# One patch of a HigB-family toxin, one substitution at a time

The surface our binder covers is a patch of mixed character: part helix, part strand, with loops at the edges, greasy in the middle and charged toward the rim. It belongs to a type II toxin-antitoxin system HigB family toxin from Cyanophyceae, and the sequence shown may be one domain of it. The binder is an antibody Fv, a heavy and a light variable domain. Everything here, structures and outcomes alike, is computed: a model judges each interface, and nobody has measured binding.

Target sequence: MLLWYERTTENDFAGLTEVRQVFPSTDGVGNFVVFNIGGNKYRLITYIDWAAQFVFIRAVLTHAEYDKEAWKNDDWYQSS

Starting binder: VH: EVQLVESGGGLVQPGGSLRLSCAASGFTLSFYEMHWVRQSPGKGLEWVARIVPLFAVKRYADSVKGRFTISADTSKNTAYLQMNSLRAEDTAIYYCSRGRGIPTAALDYWGQGTLVTVSS VL: DIQMTQSPILLSASVGDRVTITCRASQDIRRSLAWYQQRTNGSPRLLIYSANYLQSGVPSRFSGSRSGTDFTLTISSLQPEDEADYYCQQERYSLLTFGAGTKVEIK

Binder residues carry the prefix H: or L:, and residues without a prefix belong to the target. Numbers simply count along each chain as shown, not by an antibody scheme.

In the starting model, the heavy chain does most of the covering. H:F31, H:L54, H:F55 and H:I102 sit on a greasy area made by M1, W4, Y5, I57 and V60, while H:E33 hydrogen-bonds to Y5. H:R100 lies over F54 and F56. The light chain holds the edge, with L:R30 salt-bridged to D12 and L:Y49, L:S50 and L:Y53 around A51, A52 and F54. Each variant below is built on the best design so far and judged against it.

Variant 1. We begin in CDR-H2 with the substitution H:L54R. The leucine rests against I57 and V60, two aliphatic side chains. Once H:L54R is made, the predicted interaction with the target is severely undermined, so the starting design stays. The model no longer places the arginine with any confidence, which leaves no new contacts to read. A likely reason is that a charged side chain is a poor match for a greasy spot.

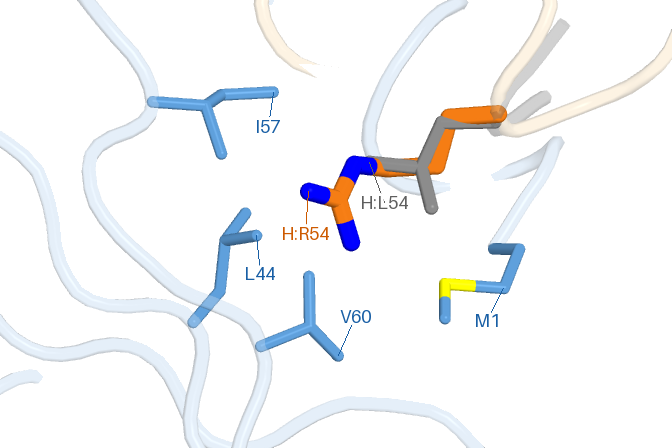
The substitution H:L54R laid onto the earlier design's pose, with the old side chain in gray, the new one in orange and target residues M1, L44, I57 and V60 in blue. Dashes in these pictures mark polar contacts in a single prediction; the discussion ignores those that don't recur across predictions.

Variant 2. Now the light chain, at CDR-L2, with L:Y53P. The tyrosine lies against A51, a small loop residue. The binder with L:Y53P is predicted to match the best design so far, and the starting design is kept. The proline makes no lasting contact with the target, so the tyrosine's touch on A51 probably contributes little here.

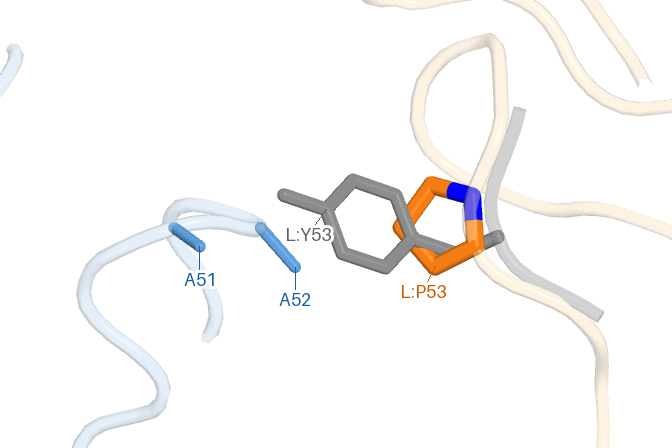
Close-up of L:Y53P beside target residues A51 and A52.

Variant 3. Two substitutions together: H:F31Y in CDR-H1 and L:R30K in CDR-L1. The phenylalanine covers I57, R58, A59 and V60, and the arginine makes the salt bridge to D12. Quick pass on the pair: it seems binding-neutral in the prediction, and the starting design stays. The new tyrosine keeps all four contacts, as its aromatic ring might lead us to expect. The lysine loses its steady hold on D12, yet the pair shows no overall cost.

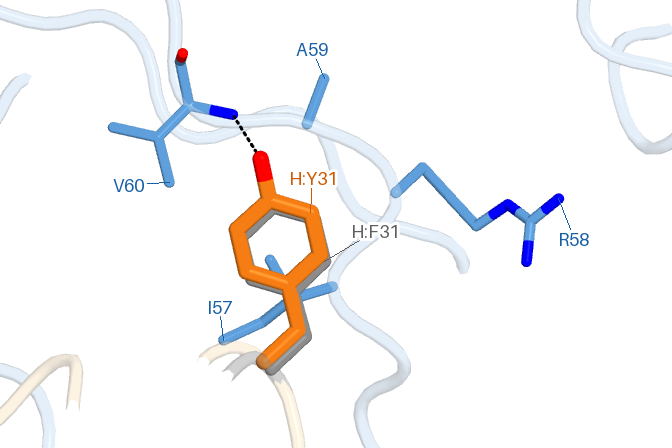
Close-up of H:F31Y with target residues I57, R58, A59 and V60.

Variant 4. Back to CDR-H2 for H:F55E. This phenylalanine sits among M1, W4, Y5 and I57, close to the center of the greasy area. The entry for this variant reads: badly impaired binder, by prediction. The starting design is retained. Again the model finds no trustworthy placement for the new side chain. The likely problem is a negative charge where the target offers mostly hydrophobic surface.

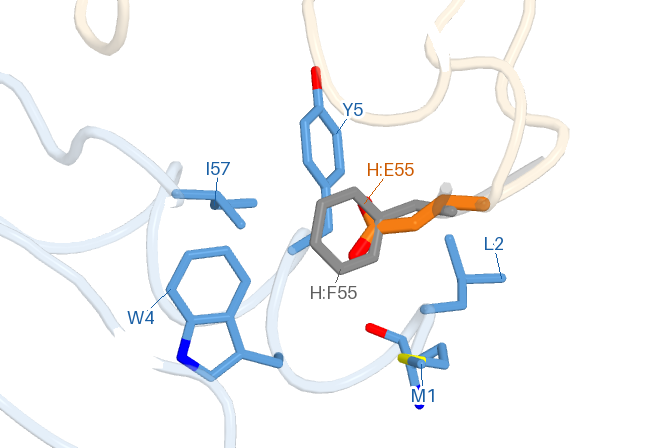
The substitution H:F55E laid onto the earlier design's pose, with target residues M1, L2, W4, Y5 and I57.

Variant 5. In CDR-H3 we try H:I102V, a trim of one carbon. The isoleucine touches W4, Y5 and I57, and its backbone hydrogen-bonds with the backbone of V55. Once H:I102V is made, the interaction is predicted to be undermined, and the starting design stays in place. The valine keeps W4, Y5 and the backbone bond but no longer reaches I57. The shorter side chain plausibly explains that loss.

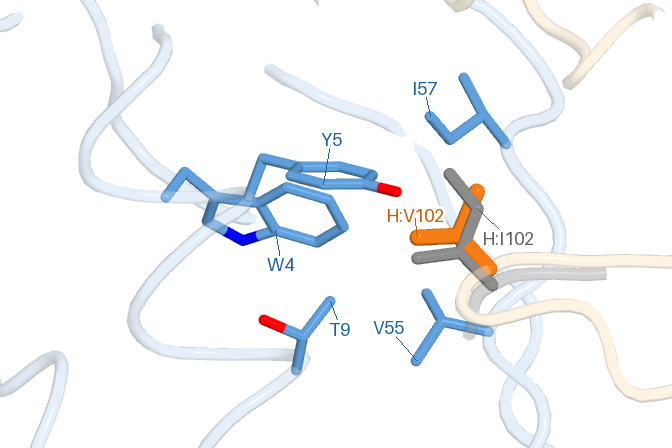
Close-up of H:I102V with target residues W4, Y5, T9, V55 and I57.

Variant 6. Position 55 of the heavy chain returns, this time as H:F55W. The phenylalanine still touches M1, W4, Y5 and I57. The binder with H:F55W is predicted to underperform the best design so far, which remains the starting one. Oddly, the tryptophan keeps every old contact and adds I37 and L44, so the contact picture doesn't explain the drop. Perhaps the larger side chain fits less comfortably.

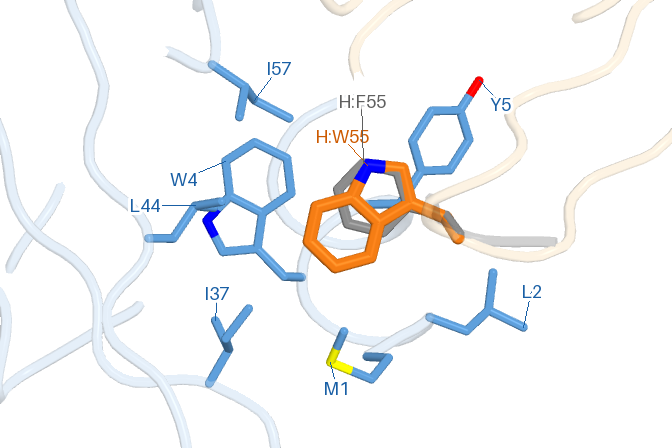
Close-up of H:F55W with target residues M1, L2, W4, Y5, I37, L44 and I57.

Variant 7. Another pair: H:F31Y in CDR-H1 with H:T104R in CDR-H3. The phenylalanine covers I57, R58, A59 and V60, while the threonine has no steady contact. Quick pass on the pair: it seems to help binding, by prediction, and it becomes the best design so far. H:Y31 keeps I57, A59 and V60. H:R104 salt-bridges to D12 and lies on Q53 and F54, while H:R100 gains a salt bridge to D49. Opposite charges meeting at the rim may well help, though the pair doesn't isolate either substitution.

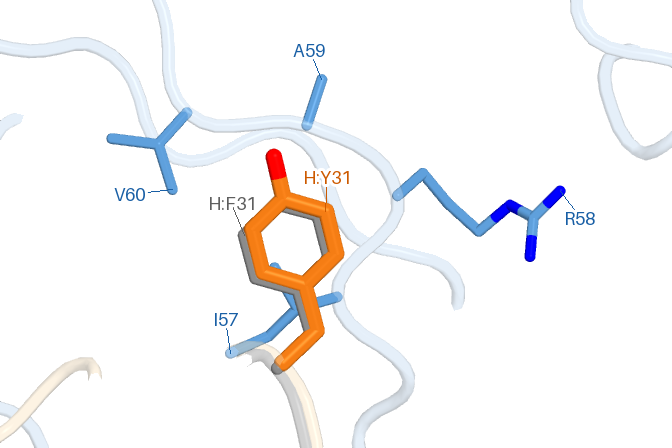
Close-up of H:F31Y with target residues I57, R58, A59 and V60.

Variant 8. On that new background come H:L54F and H:I102S. The leucine touches I57 and V60; the isoleucine touches W4, Y5 and I57 and shares its backbone bond with V55. The entry for this double variant: heavily impaired binder, as predicted, so variant 7 remains the best. H:F54 meets M1 and V60 but not I57, and H:S102 retains only the backbone bond. Losing greasy side-chain contact is the likely fault, but we can't divide the blame between the two.

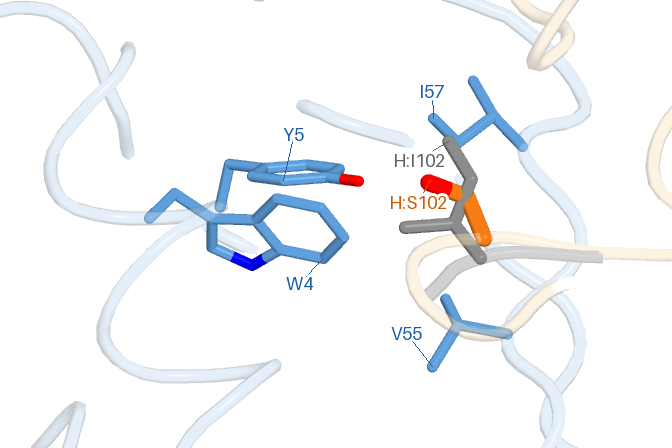
Close-up of H:I102S with target residues W4, Y5, V55 and I57.

Variant 9. Still in CDR-H3, the substitution is H:P103T. The proline rests on T8 and T9, helix residues with small polar side chains. Once H:P103T is made, the predicted interaction is strengthened, and this variant becomes the best design so far. The threonine keeps both threonines and adds W4 and Y5. Next door, the side chain of H:R104 now hydrogen-bonds to the backbone of T9 and N11. A small side chain with both a methyl and a hydroxyl plausibly suits this mixed surface.

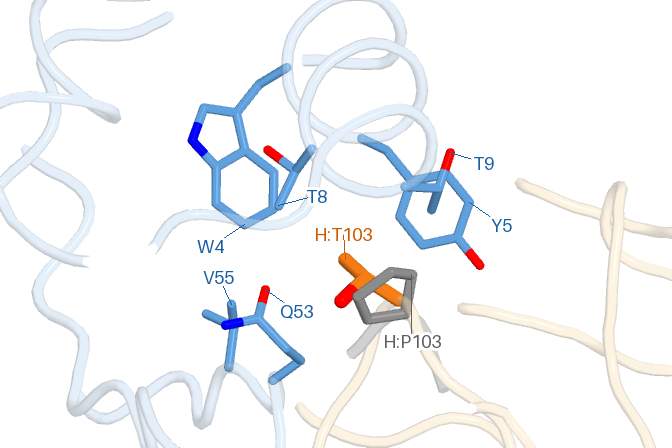
Close-up of H:P103T with target residues W4, Y5, T8, T9, Q53 and V55.

Variant 10. Four substitutions at once: H:L54Y, L:R30G, L:S50P and L:Y53L. The leucine now touches M1, I57 and V60; L:R30 bridges to D12; L:S50 hydrogen-bonds to the backbone of A52; and L:Y53 lies on A51 and A52. The binder with these four is predicted to underperform, and variant 9 is kept. H:Y54 loses I57, L:G30 loses D12, and L:P50 keeps its packing but not its hydrogen bond. L:L53 holds both alanines. The salt bridge from H:R100 to D49 goes too. Several polar links vanish together, a likely cost we can't assign to one substitution.

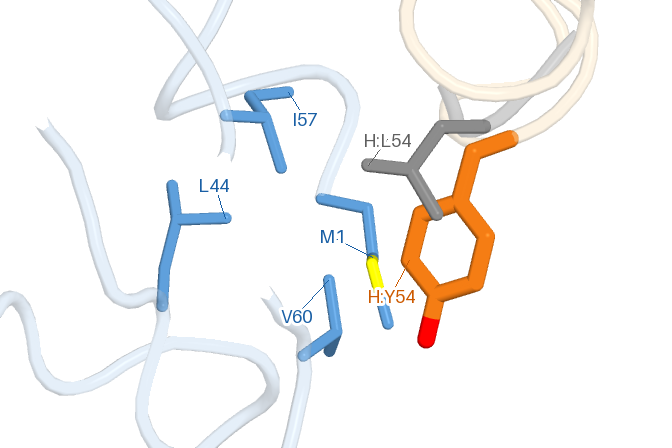
Close-up of H:L54Y with target residues M1, L44, I57 and V60.

Variant 11. We repeat H:I102V, now on the background of variant 9. Here the isoleucine touches W4, V55 and I57 and keeps its backbone bond with V55. Quick pass: the substitution seems binding-neutral in the prediction, and variant 9 stays the best. This time the valine holds all of those contacts, I57 included. That retained reach may be why the same trim costs nothing here: the surroundings matter as much as the residue.

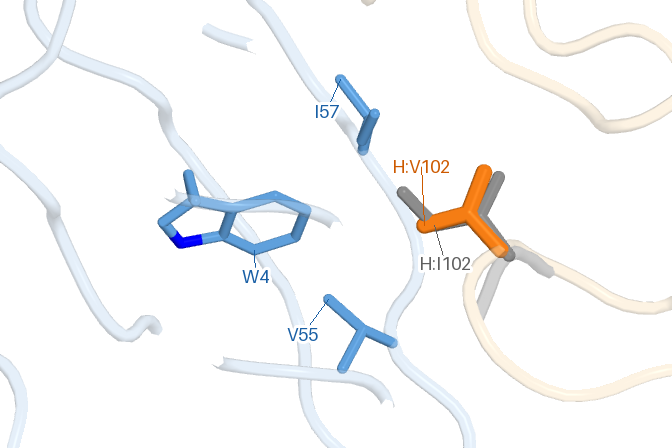
Close-up of H:I102V with target residues W4, V55 and I57.

Variant 12. Next is H:R100G, also in CDR-H3. The arginine salt-bridges to D49 and lies across F54 and F56. The entry for this variant: severely impaired binder, by prediction, with variant 9 retained. The glycine only grazes the two phenylalanines, and the link to D49 is gone. Having no side chain, it can supply neither the charge nor the coverage, a likely reason for the large drop.

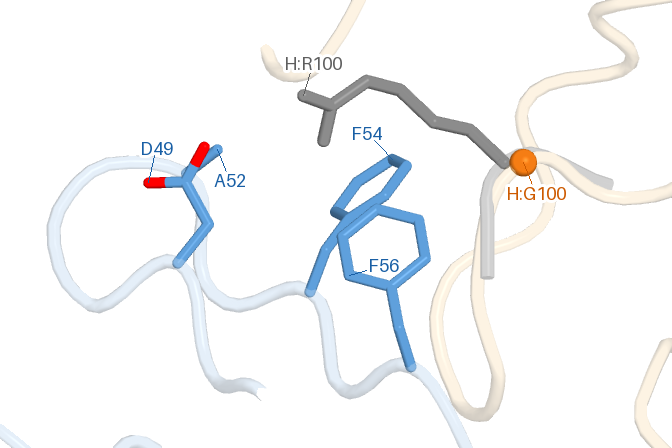
Close-up of H:R100G with target residues D49, A52, F54 and F56.

Variant 13. A few residues along, H:R104A. The arginine hydrogen-bonds to the backbone of T9 and N11, salt-bridges to D12 and touches F54. Once H:R104A is made, the predicted interaction is gravely undermined, and variant 9 remains the best. The alanine keeps only F54. Losing the long, charged side chain, and every polar link it made, is the probable cause.

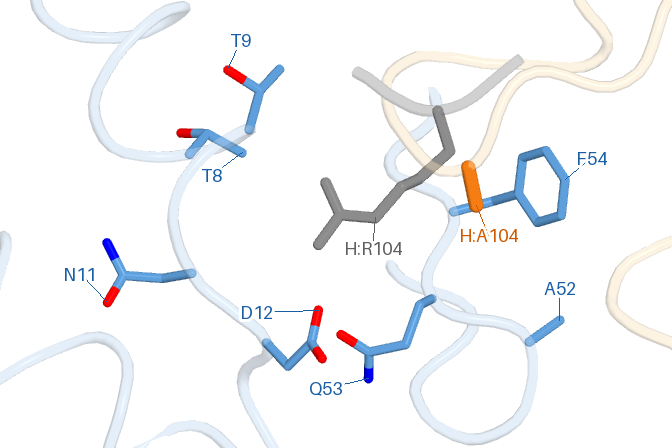
Close-up of H:R104A with target residues T8, T9, N11, D12, A52, Q53 and F54.

Variant 14. The same arginine becomes threonine in H:R104T, together with H:R59N in CDR-H2. H:R104 has the contacts just described; H:R59 has no steady one. The binder with both substitutions is predicted to underperform by a wide margin, and variant 9 is kept. H:T104 touches F54 alone, H:N59 still touches nothing steadily, and the bridge from H:R100 to D49 disappears. A short, uncharged side chain at 104 probably can't replace arginine, though this pair alone doesn't prove it.

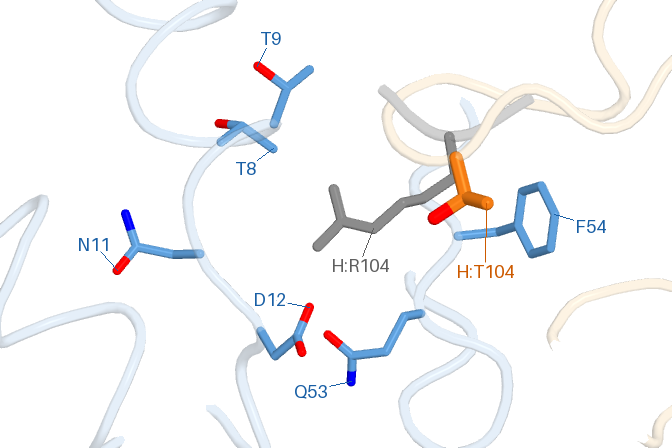
Close-up of H:R104T with target residues T8, T9, N11, D12, Q53 and F54.

Variant 15. CDR-H2 again, with H:F55L. In the current best, the phenylalanine touches M1, W4 and Y5. Quick pass on H:F55L: it seems to hurt binding, in the model's view, so variant 9 stays. The leucine holds all three contacts and adds I57, while nearby H:V52 loses Y5. The count of neighbors doesn't explain the result; losing the aromatic ring might.

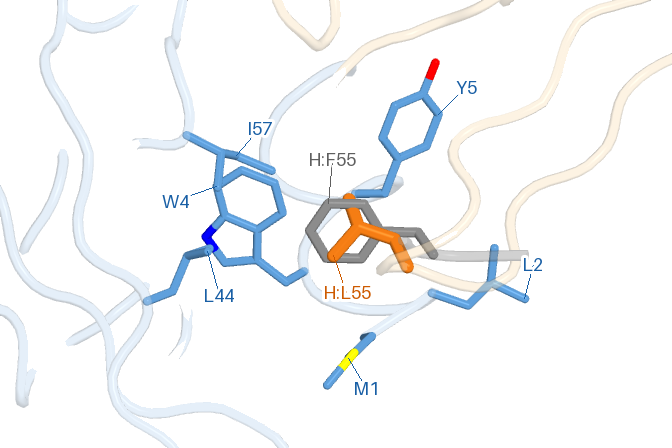
Close-up of H:F55L with target residues M1, L2, W4, Y5, L44 and I57.

Variant 16. Two substitutions, H:G101Y in CDR-H3 and L:Y49K in the light-chain framework. The glycine just grazes V55 and F56; the tyrosine lies on A52 and F54. The entry for this pair: strongly impaired binder, again a prediction, and variant 9 is retained. H:Y101 makes only glancing contact with F54 and V55, and L:K49 loses A52. H:R100 also lets go of D49, and H:R104 loses its bond to T9. A bulky side chain in place of glycine may disturb the loop, but the pair leaves that open.

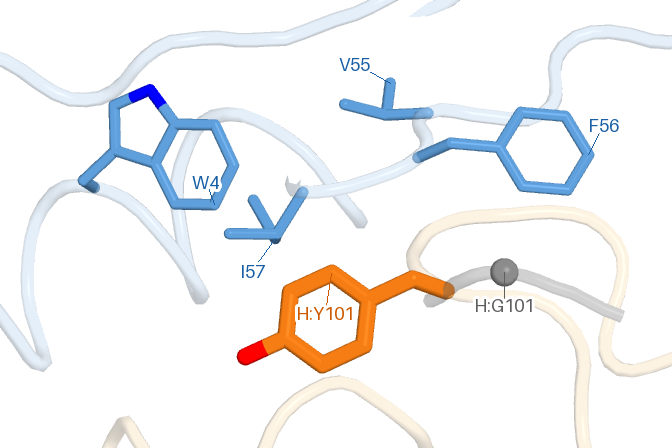
Close-up of H:G101Y with target residues W4, V55, F56 and I57.

Variant 17. Four conservative-looking substitutions: H:V52I, H:V57T, H:T103S and L:R30K. Both valines touch Y5, H:T103 touches W4, Y5, T8 and T9, and L:R30 bridges to D12. Once all four are made, the predicted interaction is badly undermined, and variant 9 still leads. H:I52 keeps Y5, but H:T57, H:S103 and L:K30 make only fleeting contact. The hydrogen bond from H:E33 to Y5 is lost as well. Lost methyl groups at 57 and 103 may contribute, but nothing here separates the four.

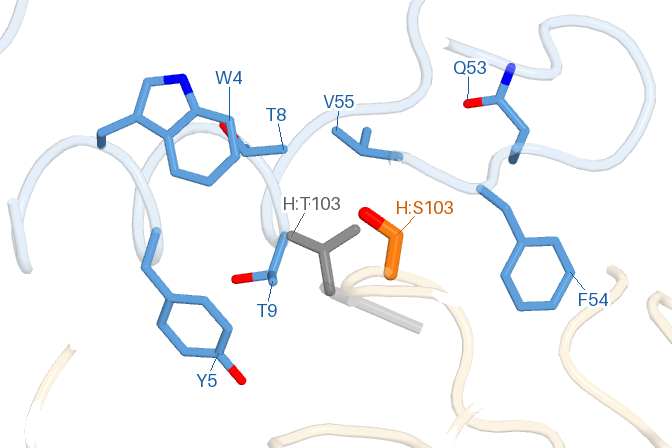
Close-up of H:T103S with target residues W4, Y5, T8, T9, Q53, F54 and V55.

Variant 18. Four more: H:E33Q, H:I102V, L:Y53F and L:E91G. H:E33 hydrogen-bonds to Y5, H:I102 touches W4, V55 and I57, L:Y53 covers A51 and A52, and L:E91 in CDR-L3 has no steady contact. The binder with these four is predicted to outbind variant 9, and it takes over as the best design so far. H:Q33 keeps the bond to Y5 and L:F53 keeps both alanines. H:V102 gains Y5, including a hydrogen bond from its own backbone. L:G91 touches nothing steadily, but neighboring L:R92 now bridges to D12. Removing a negative charge beside that arginine may help, though the credit can't be divided.

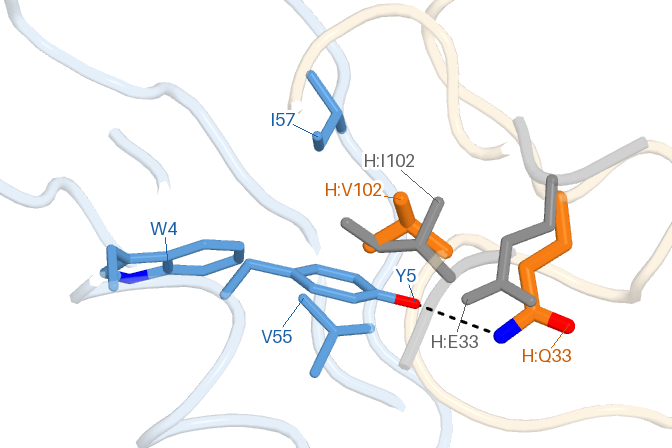
Close-up of H:I102V and H:E33Q with target residues W4, Y5, V55 and I57.

Variant 18 is the overall best, and its predicted advantage over the starting design is large. It carries H:F31Y, H:E33Q, H:I102V, H:P103T, H:T104R, L:Y53F and L:E91G.

Final binder: VH: EVQLVESGGGLVQPGGSLRLSCAASGFTLSYYQMHWVRQSPGKGLEWVARIVPLFAVKRYADSVKGRFTISADTSKNTAYLQMNSLRAEDTAIYYCSRGRGVTRAALDYWGQGTLVTVSS VL: DIQMTQSPILLSASVGDRVTITCRASQDIRRSLAWYQQRTNGSPRLLIYSANFLQSGVPSRFSGSRSGTDFTLTISSLQPEDEADYYCQQGRYSLLTFGAGTKVEIK

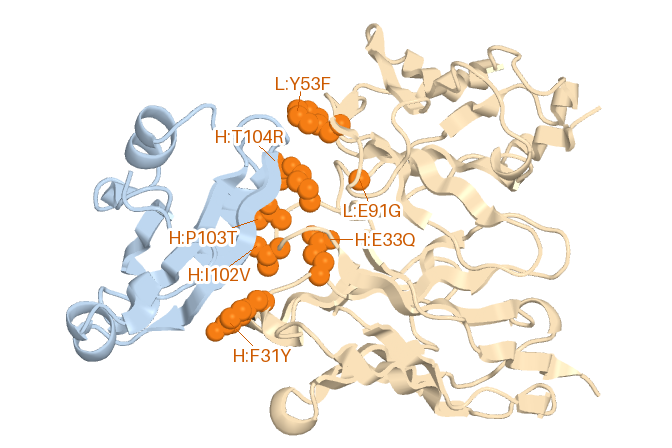
The whole final complex, with the target in pale blue, the binder in pale orange and the side chains that differ from the start as orange spheres.

So what does this target want from a binder? The predictions favor a greasy center with a positively charged rim. At the center, keep phenylalanine at H:55 over M1, W4, Y5 and I57: glutamate, tryptophan and leucine each fare worse there. Keep leucine at H:54 as well. Arginine alone is very costly, and the phenylalanine and tyrosine versions also lose, though in mixed company. H:102 wants a branched aliphatic side chain; valine's cost depends on its surroundings, and serine appears only in a losing pair. An aromatic residue at H:31 suits I57, A59 and V60.

Around the rim, the predictions favor arginine at H:100, facing D49, F54 and F56, and at H:104, reaching D12 and the backbone of T9 and N11. Cutting either one back to a small side chain is very costly. Threonine at H:103 beats proline against T8 and T9, while serine there remains unresolved.

The light chain looks more forgiving at L:53, where even proline passes. L:30 can be lysine in one pair without visible cost, though other combinations that change it do fare worse. Above all, avoid charge in the greasy center, and don't judge a substitution by its number of contacts alone.